# Mutations in a nanobody designed against ribonuclease VapC

The target was ribonuclease VapC from Acidimicrobiia, possibly a single domain of it: MIVDASVGVEIVRKTPLGQRAIQLLDDDLHAPDIFLAEVFHVLKRMTVLKQITSRDAKISAALVGQMPLTFLTVSNYQSQLWDEATKVSSYDAHYVVLAKSLGQPIITLDEKLMRRKDLGVEFVVVR

The starting nanobody, numbered sequentially along its chain, was: QVQLQESGGGLVQAGGSLRLSCAASGNSFYSNIMGWYRQAPGKEREFVAAIFVTELPSYADSVKGRFTISRDNAKNTVYLQMNSLKPEDTAVYYCASSNGRYWGQGTQVTVSS

A model of the two together, with the target as the first chain:
């Protein structure tokens, strides 16, 4: 299962959506190498917006290391990344390429991405 | 192939405590996530608690502060310490592996007022 950064943030922030996401996770969890940069970006933005303190963001960032994720580089998939980036954001393209490469679904909170039935990937919906 | 066996259920008075155990057996069994679910008569099965292999826990709101999930990875065993039990906690409690791939047979917990 490919774990999107939005799901990762909810899990380490221990939100109700994060709790629901945990119930859907399998034993084979992956993320692309950009996952950490995306989680840090979201946590930083939350501190700028005063939604959380810097201390809370630091705690949440450390909890990412307690998620049993295997990080995989997509550095050898430049052609496939570009093809997917014509259809979705360049960030989302990393997740789509990884999902296709492993034959695994993506768990995400991005409703626009989940509606993309044309991508040839399966999605796990968090409600 | 993989078998989950719950134990520790029983009858207890309100305000009491119970400790459930779930032993996993099977060759080279690992689960990134183990959890507890419960089902009361006439109700749907509901989430209680989950724990990552790294020991990071998660709880349903109805049990936060009263229940504690833990795991012993060396023994492939997961525990649920249930304190301050209420009649509403009466249910069959099920141990489950990641996304419900494997389920135990359940153990009855009955909390009398």
């Amino acid at each position: 299962m490919i774990v999107d950064a939005s799901v990762g943030v909810e899990i380490v922030r221990k939100t109700p959506l994060g709790q629901r996401a945990i119930q859907l996770l399998d034993d084979d969890l992956h993320a692309p190498d950009i996952f950490l940069a995306e989680v840090f970006h979201v946590l930083k933005r939350m501190t700028v917006l005063k939604q959380i303190t810097s201390r809370d963001a630091k705690i949440s960032a450390a909890l990412v290391g307690q998620m049993p994720l295997t990080f995989l580089t997509v550095s050898n998939y430049q052609s496939q990344l570009w093809d997917e980036a014509t259809k979705v954001s360049s960030y989302d393209a990393h997740y789509v390429v990884l999902a296709k490469s492993l034959g695994q679904p993506i768990i995400t909170l991005d409703e626009k991405l989940m509606r993309r039935k044309d991508l040839g990937v399966e999605f796990v919906v968090v409600r | 192939q993989v078998q989950l066996q719950e134990s520790g259920g029983g009858l207890v008075q309100a305000g009491g405590s119970l400790r459930l155990s779930c032993a996993a057996s099977g060759n080279s069994f690992y689960s990134n996530i183990m959890g507890w679910y419960r089902q009361a008569p006439g109700k749907e099965r509901e989430f209680v608690a989950a724990i990552f292999v790294t020991e990071l826990p998660s709880y349903a709101d109805s049990v936060k502060g009263r229940f504690t999930i833990s795991r012993d990875n060396a023994k492939n065993t997961v525990y649920l310490q249930m304190n301050s039990l209420k009649p509403e906690d009466t249910a069959v409690y099920y141990c489950a592996s990641s996304n419900g791939r494997y389920w135990g047979q359940g153990t009855q917990v009955t909390v009398s007022s």

All structures and binding effects described here came from computation rather than measurement.

Trial 1. Modeling suggested that, upon mutation of alanine 50 to methionine and threonine 54 to tyrosine, the binder lost much of its affinity. In CDR2, Ala50 had grazed target Ile22, while Thr54 had hydrogen-bonded to the backbone of target Gln66. The variant could not be placed reliably, perhaps because the larger side chains crowded the interface. The starting design remained the parent sequence.

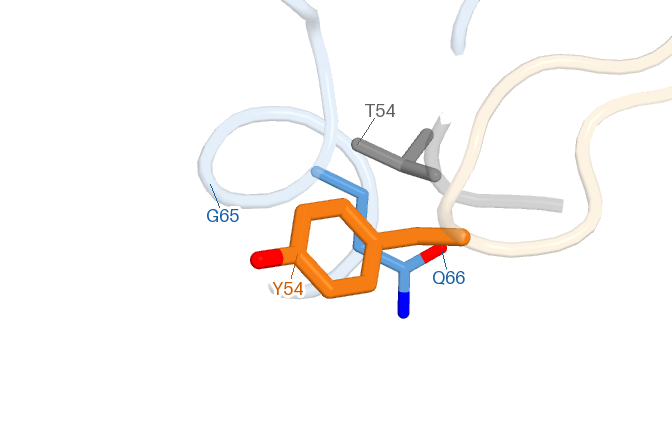
Threonine 54 to tyrosine near target Gly65 and Gln66, with the old side chain gray, the new one orange and target residues blue. Dashes in these pictures mark polar contacts in a single prediction; the discussion ignores those that don't recur across predictions.

Trial 2. For the variant with asparagine 32 to threonine and tyrosine 59 to arginine, binding probably deteriorated. Asn32, in CDR1, had hydrogen-bonded to target Asp27 and rested against target Pro68, whereas Tyr59 had only brushed target Gln19. Threonine may have lacked the reach of the amide, but the binding mode was uncertain and neither mutation was tested alone. Both were discarded.

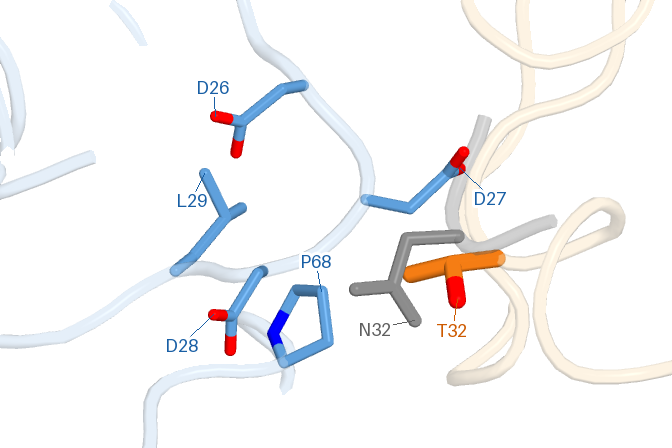
Asparagine 32 to threonine near target Asp26, Asp27 and Pro68.

Trial 3. Changing leucine 56 to threonine and asparagine 99 to leucine likely made the binder much looser than the parent sequence. Leu56 had lain against target Gln66. Asn99, in CDR3, had contacted target Leu24, Leu25 and Asp26, sharing a backbone hydrogen bond with Leu25. No dependable complex emerged, and the loss of nonpolar surface at position 56 was only one possible cause. The parent sequence stood.

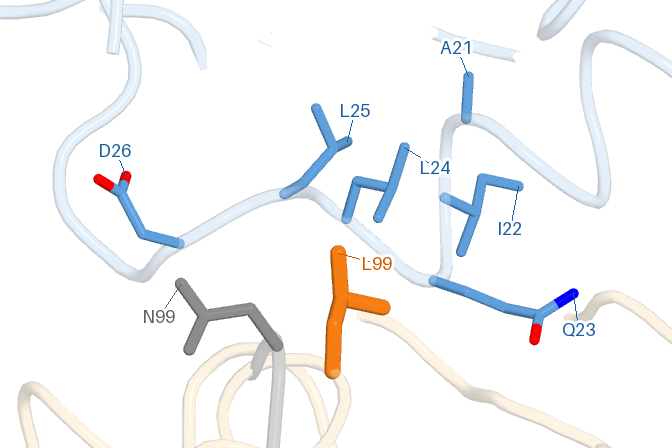
Asparagine 99 to leucine, overlaid on the parent pose near target Leu24, Leu25 and Asp26.

Trial 4. Upon mutation of serine 31 to tyrosine, asparagine 32 to arginine and isoleucine 33 to tryptophan, predicted affinity fell sharply. Ser31 and Asn32 had hydrogen-bonded to target Asp27, and Ile33 had leaned on target Leu25. Three bulky residues in a row may have overfilled this space, although the variant's position was unresolved. None was kept.

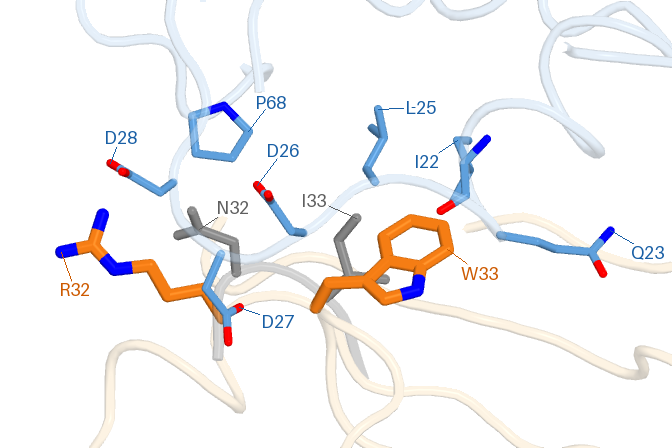
Isoleucine 33 to tryptophan and asparagine 32 to arginine, overlaid on the parent pose near target Leu25 and Asp27.

Trial 5. With tyrosine 30 to aspartate and asparagine 32 to arginine, binding probably persisted about unchanged. Asp30 lost the faint contact of Tyr30 with target Asp27, while Arg32 replaced the hydrogen bonds of Asn32 with a salt bridge to that residue. Binder Phe52 gained target Leu29 and Met67, and the backbone of binder Glu55 bonded to target Lys14. However, binder Ser31 and Thr54 lost their hydrogen bonds. Gains and losses apparently canceled, and the parent sequence was retained.

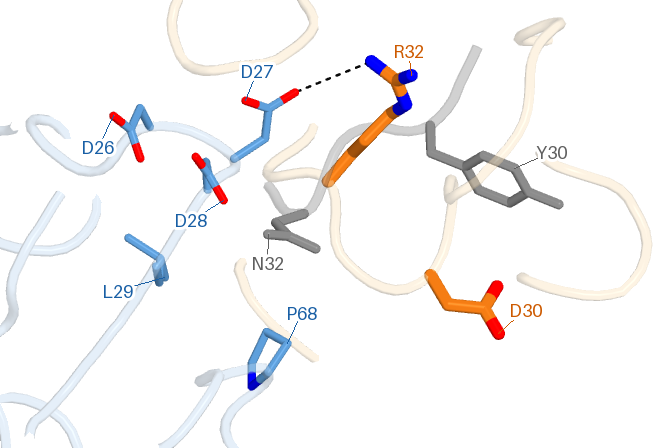
Asparagine 32 to arginine and tyrosine 30 to aspartate near target Asp26, Asp27 and Asp28.

Trial 6. Mutating leucine 56 to isoleucine and serine 98 to arginine likely made the binder far looser. Leu56 had met target Gln66, and Ser98 had nestled against target Asp26 and Asp27, hydrogen-bonding to the latter. Arginine matched these acids in charge but may have been too long, and isoleucine's branching may also have fitted poorly. The complex could not be modeled with confidence, and both mutations were dropped.

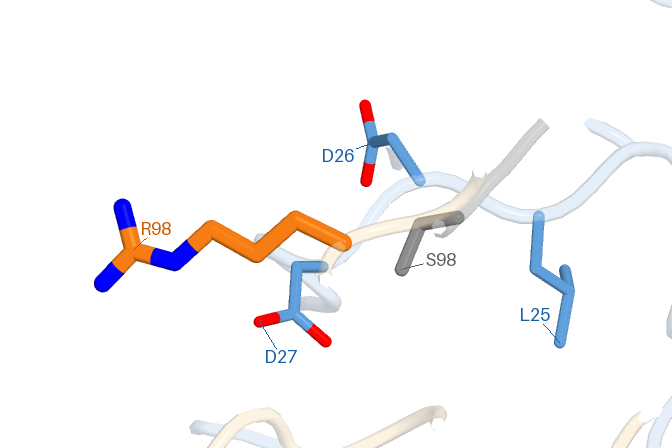
Serine 98 to arginine near target Leu25, Asp26 and Asp27.

Trial 7. Modeling suggested that, upon mutation of isoleucine 33 to threonine and asparagine 99 to proline, the binder gained affinity. Thr33 exchanged contact with target Leu25 for packing and a hydrogen bond at target Ile22, whose backbone offered its hydroxyl a partner. Pro99, lacking an amide hydrogen, gave up the backbone bond to target Leu25 but still touched Asp26 and may have stiffened CDR3. Binder Asn32 shifted a hydrogen bond to the backbone of target Asp26, and binder Thr54 lost its bond to target Gln66. Binder Phe52 and Leu56 reached target Leu29 and Ile11, respectively. The pair, whose contributions could not be separated, entered the parent sequence.

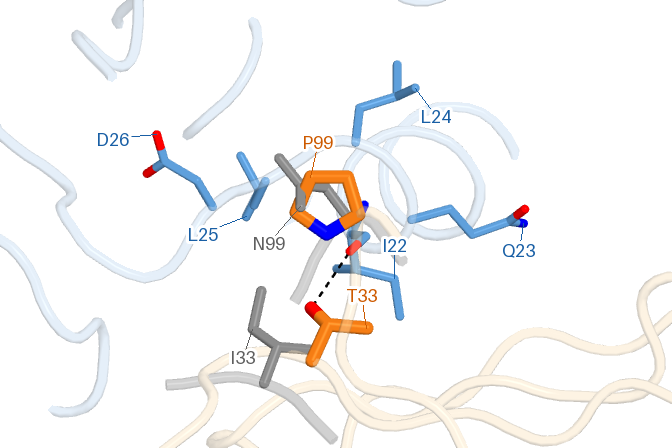
Asparagine 99 to proline and isoleucine 33 to threonine near target Ile22, Leu25 and Asp26.

Trial 8. For the variant with phenylalanine 52 to glycine and leucine 56 to proline, binding probably deteriorated greatly. Phe52 had covered a hydrophobic patch of target Ile11, Ile22, Leu25, Leu29 and Pro68, and Leu56 had by then settled against target Ile11, Lys14, Gln19 and Ile22. Removing the ring and constraining the backbone plausibly dismantled this core. No credible arrangement was found, and the variant was set aside.

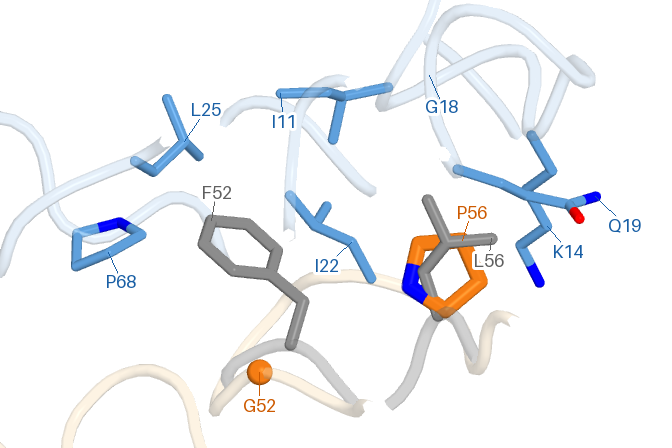
Phenylalanine 52 to glycine and leucine 56 to proline, overlaid on the parent pose near target Ile11, Ile22 and Leu25.

Trial 9. Changing isoleucine 51 to valine and leucine 56 to alanine likely loosened binding severely. Ile51 had scarcely met target Ile22, so the shortening of Leu56, which had spanned target Ile11 and Ile22, seemed the likelier cause. The variant's placement was too uncertain to confirm this, and it was not adopted.

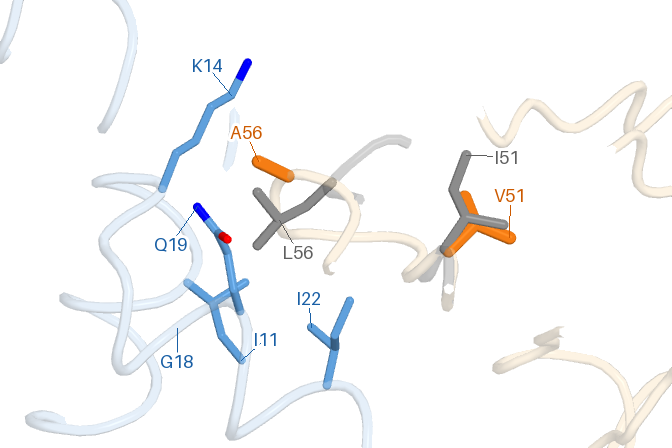
Leucine 56 to alanine and isoleucine 51 to valine, overlaid on the parent pose near target Ile11, Lys14 and Ile22.

Trial 10. Upon mutation of leucine 56 to threonine and serine 58 to asparagine, the binder was predicted to lose much of its affinity. Ser58 had hydrogen-bonded to target Gln23 and the backbone of Gln19. The longer asparagine may have missed that geometry, while threonine offered less nonpolar surface than Leu56 to target Ile11. The complex was poorly defined, and the parent sequence was unchanged.

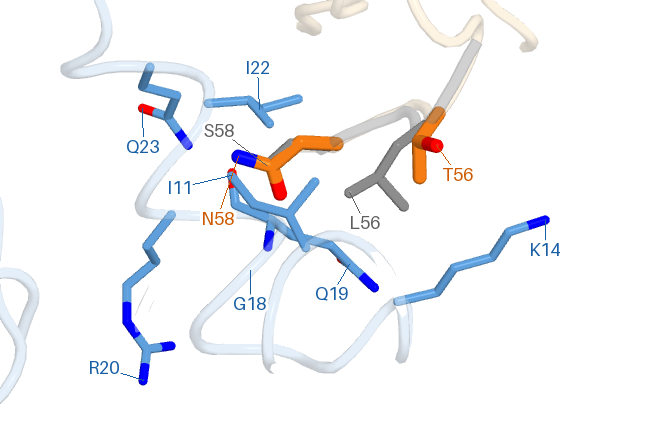
Serine 58 to asparagine and leucine 56 to threonine, overlaid on the parent pose near target Ile11, Gln19 and Gln23.

Trial 11. With tyrosine 30 to lysine and phenylalanine 52 to tyrosine, binding probably deteriorated steeply. Tyr30 had only skimmed target Asp27 and Pro68, whereas Phe52 had sat among nonpolar target side chains. Burying a hydroxyl there could have been costly, although no trustworthy structure showed it. Neither mutation was carried forward.

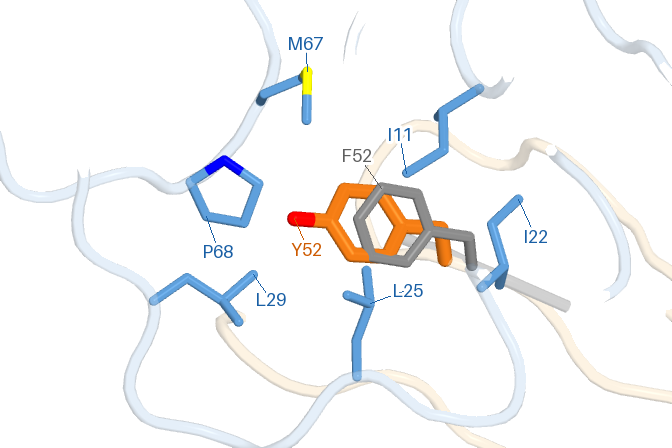
Phenylalanine 52 to tyrosine near target Ile11, Ile22, Leu25 and Leu29.

Trial 12. Mutating serine 31 to isoleucine and threonine 54 to isoleucine likely made the binder tighter than the parent sequence. Ile31 surrendered the hydrogen bond to target Asp27 and kept only slight contact. Ile54 retained threonine's packing against target Gln66 and added Met67, while binder Ser98 gained contact with target Gln23. Since the hydroxyl of Thr54 had already lost its target partner, a compact nonpolar group may have served better there. Both mutations joined the parent sequence.

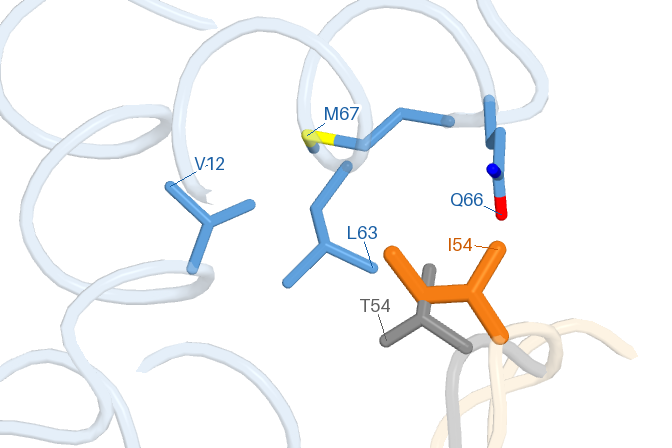
Threonine 54 to isoleucine near target Leu63, Gln66 and Met67.

Trial 13. Modeling suggested that, upon mutation of phenylalanine 52 to methionine, serine 58 to threonine and proline 99 to lysine, affinity dropped heavily. The mutations removed the flat ring from the hydrophobic patch, added a methyl beside target Gln19 and Gln23, and replaced a rigid residue beside target Leu24 and Asp26. With the binding mode undetermined, any of them could have been responsible. All were discarded.

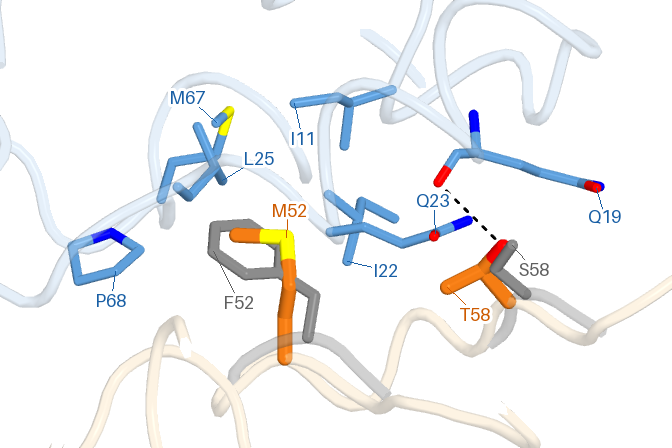
Phenylalanine 52 to methionine and serine 58 to threonine near target Gln19, Ile22 and Gln23.

Trial 14. For the variant with asparagine 32 to tyrosine and serine 98 to phenylalanine, binding probably weakened greatly. Asn32 had hydrogen-bonded to target Asp26 and Asp27, and Ser98 now bonded to the backbone of target Gln23. Aromatic rings may have been too bulky for these close polar contacts. The variant found no convincing fit and was dropped.

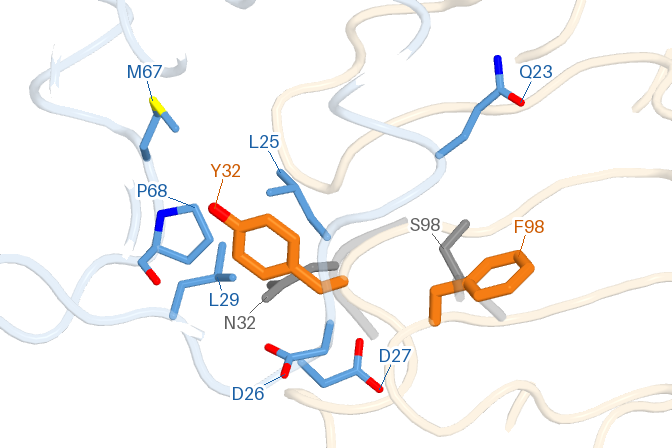
Asparagine 32 to tyrosine and serine 98 to phenylalanine, overlaid on the parent pose near target Gln23, Asp26 and Asp27.

Trial 15. Changing tyrosine 30 to phenylalanine and proline 99 to tyrosine likely made the binder looser. Phe30 brushed target Asp27 as tyrosine had. Pro99 had rested on target Leu24 and Asp26, but Tyr99 merely grazed Gln23, Leu24 and Leu25, and binder Ser98 lost its hold on target Gln23. The larger ring may have displaced CDR3. The parent sequence was kept.

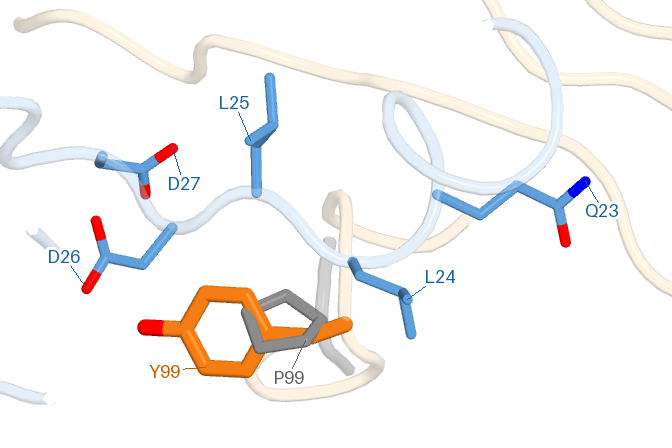
Proline 99 to tyrosine near target Gln23, Leu24 and Asp26.

Trial 16. Upon mutation of phenylalanine 29 to serine, tyrosine 30 to arginine and glutamate 55 to glycine, the binder gained predicted affinity. Positions 29 and 55 had no stable target contact before or after, and Arg30, like Tyr30, only skimmed target Asp27. The contacts therefore did not explain the gain, although a more positive charge may have complemented the target's aspartates. All three mutations were kept.

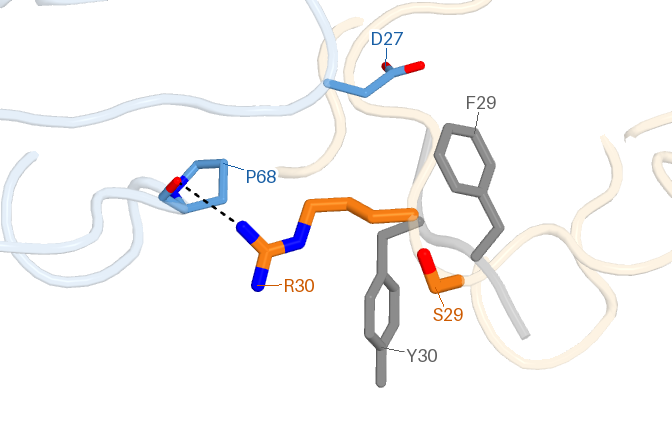
Tyrosine 30 to arginine and phenylalanine 29 to serine near target Asp27 and Pro68.

The variant from trial 16 was the best overall, with a confidently modeled interface and far better predicted binding than the starting design: QVQLQESGGGLVQAGGSLRLSCAASGNSSRINTMGWYRQAPGKEREFVAAIFVIGLPSYADSVKGRFTISRDNAKNTVYLQMNSLKPEDTAVYYCASSPGRYWGQGTQVTVSS

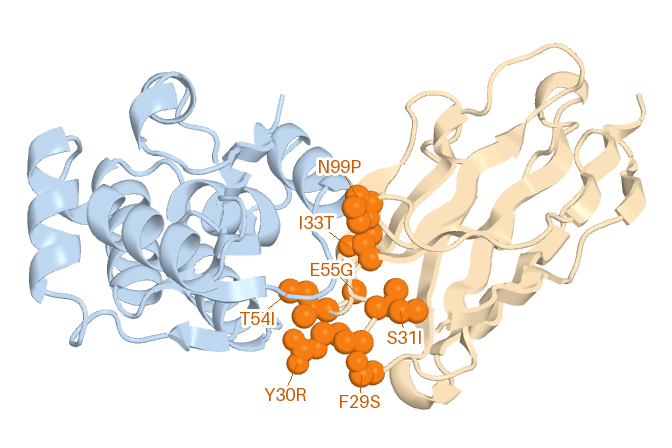
The final complex, with the target pale blue, the binder pale orange and side chains that differ from the start as orange spheres.

The predictions favored a nonpolar CDR2 core, with Phe52 on target Ile11, Ile22, Leu25, Leu29, Met67 and Pro68. Around it, binder Val53 met target Pro68, Ile54 met target Leu63, Gln66 and Met67, and Leu56 met target Ile11 and Lys14. They also favored small polar side chains that could reach the target's backbone: Asn32 at target Asp26, Thr33 at Ile22, Ser58 at Gln19 and Ser98 at Gln23. Compact Pro99 suited the edge beside target Asp26.

The predictions disfavored every variant that replaced Phe52, Leu56, Ser58 or Ser98, even conservatively, and every one that placed a large aromatic residue at positions 31 to 33, 54 or 99. Adding positive charge near the target's aspartates was no dependable remedy. Because mutations always came in groups, these preferences remained inferences about the individual positions.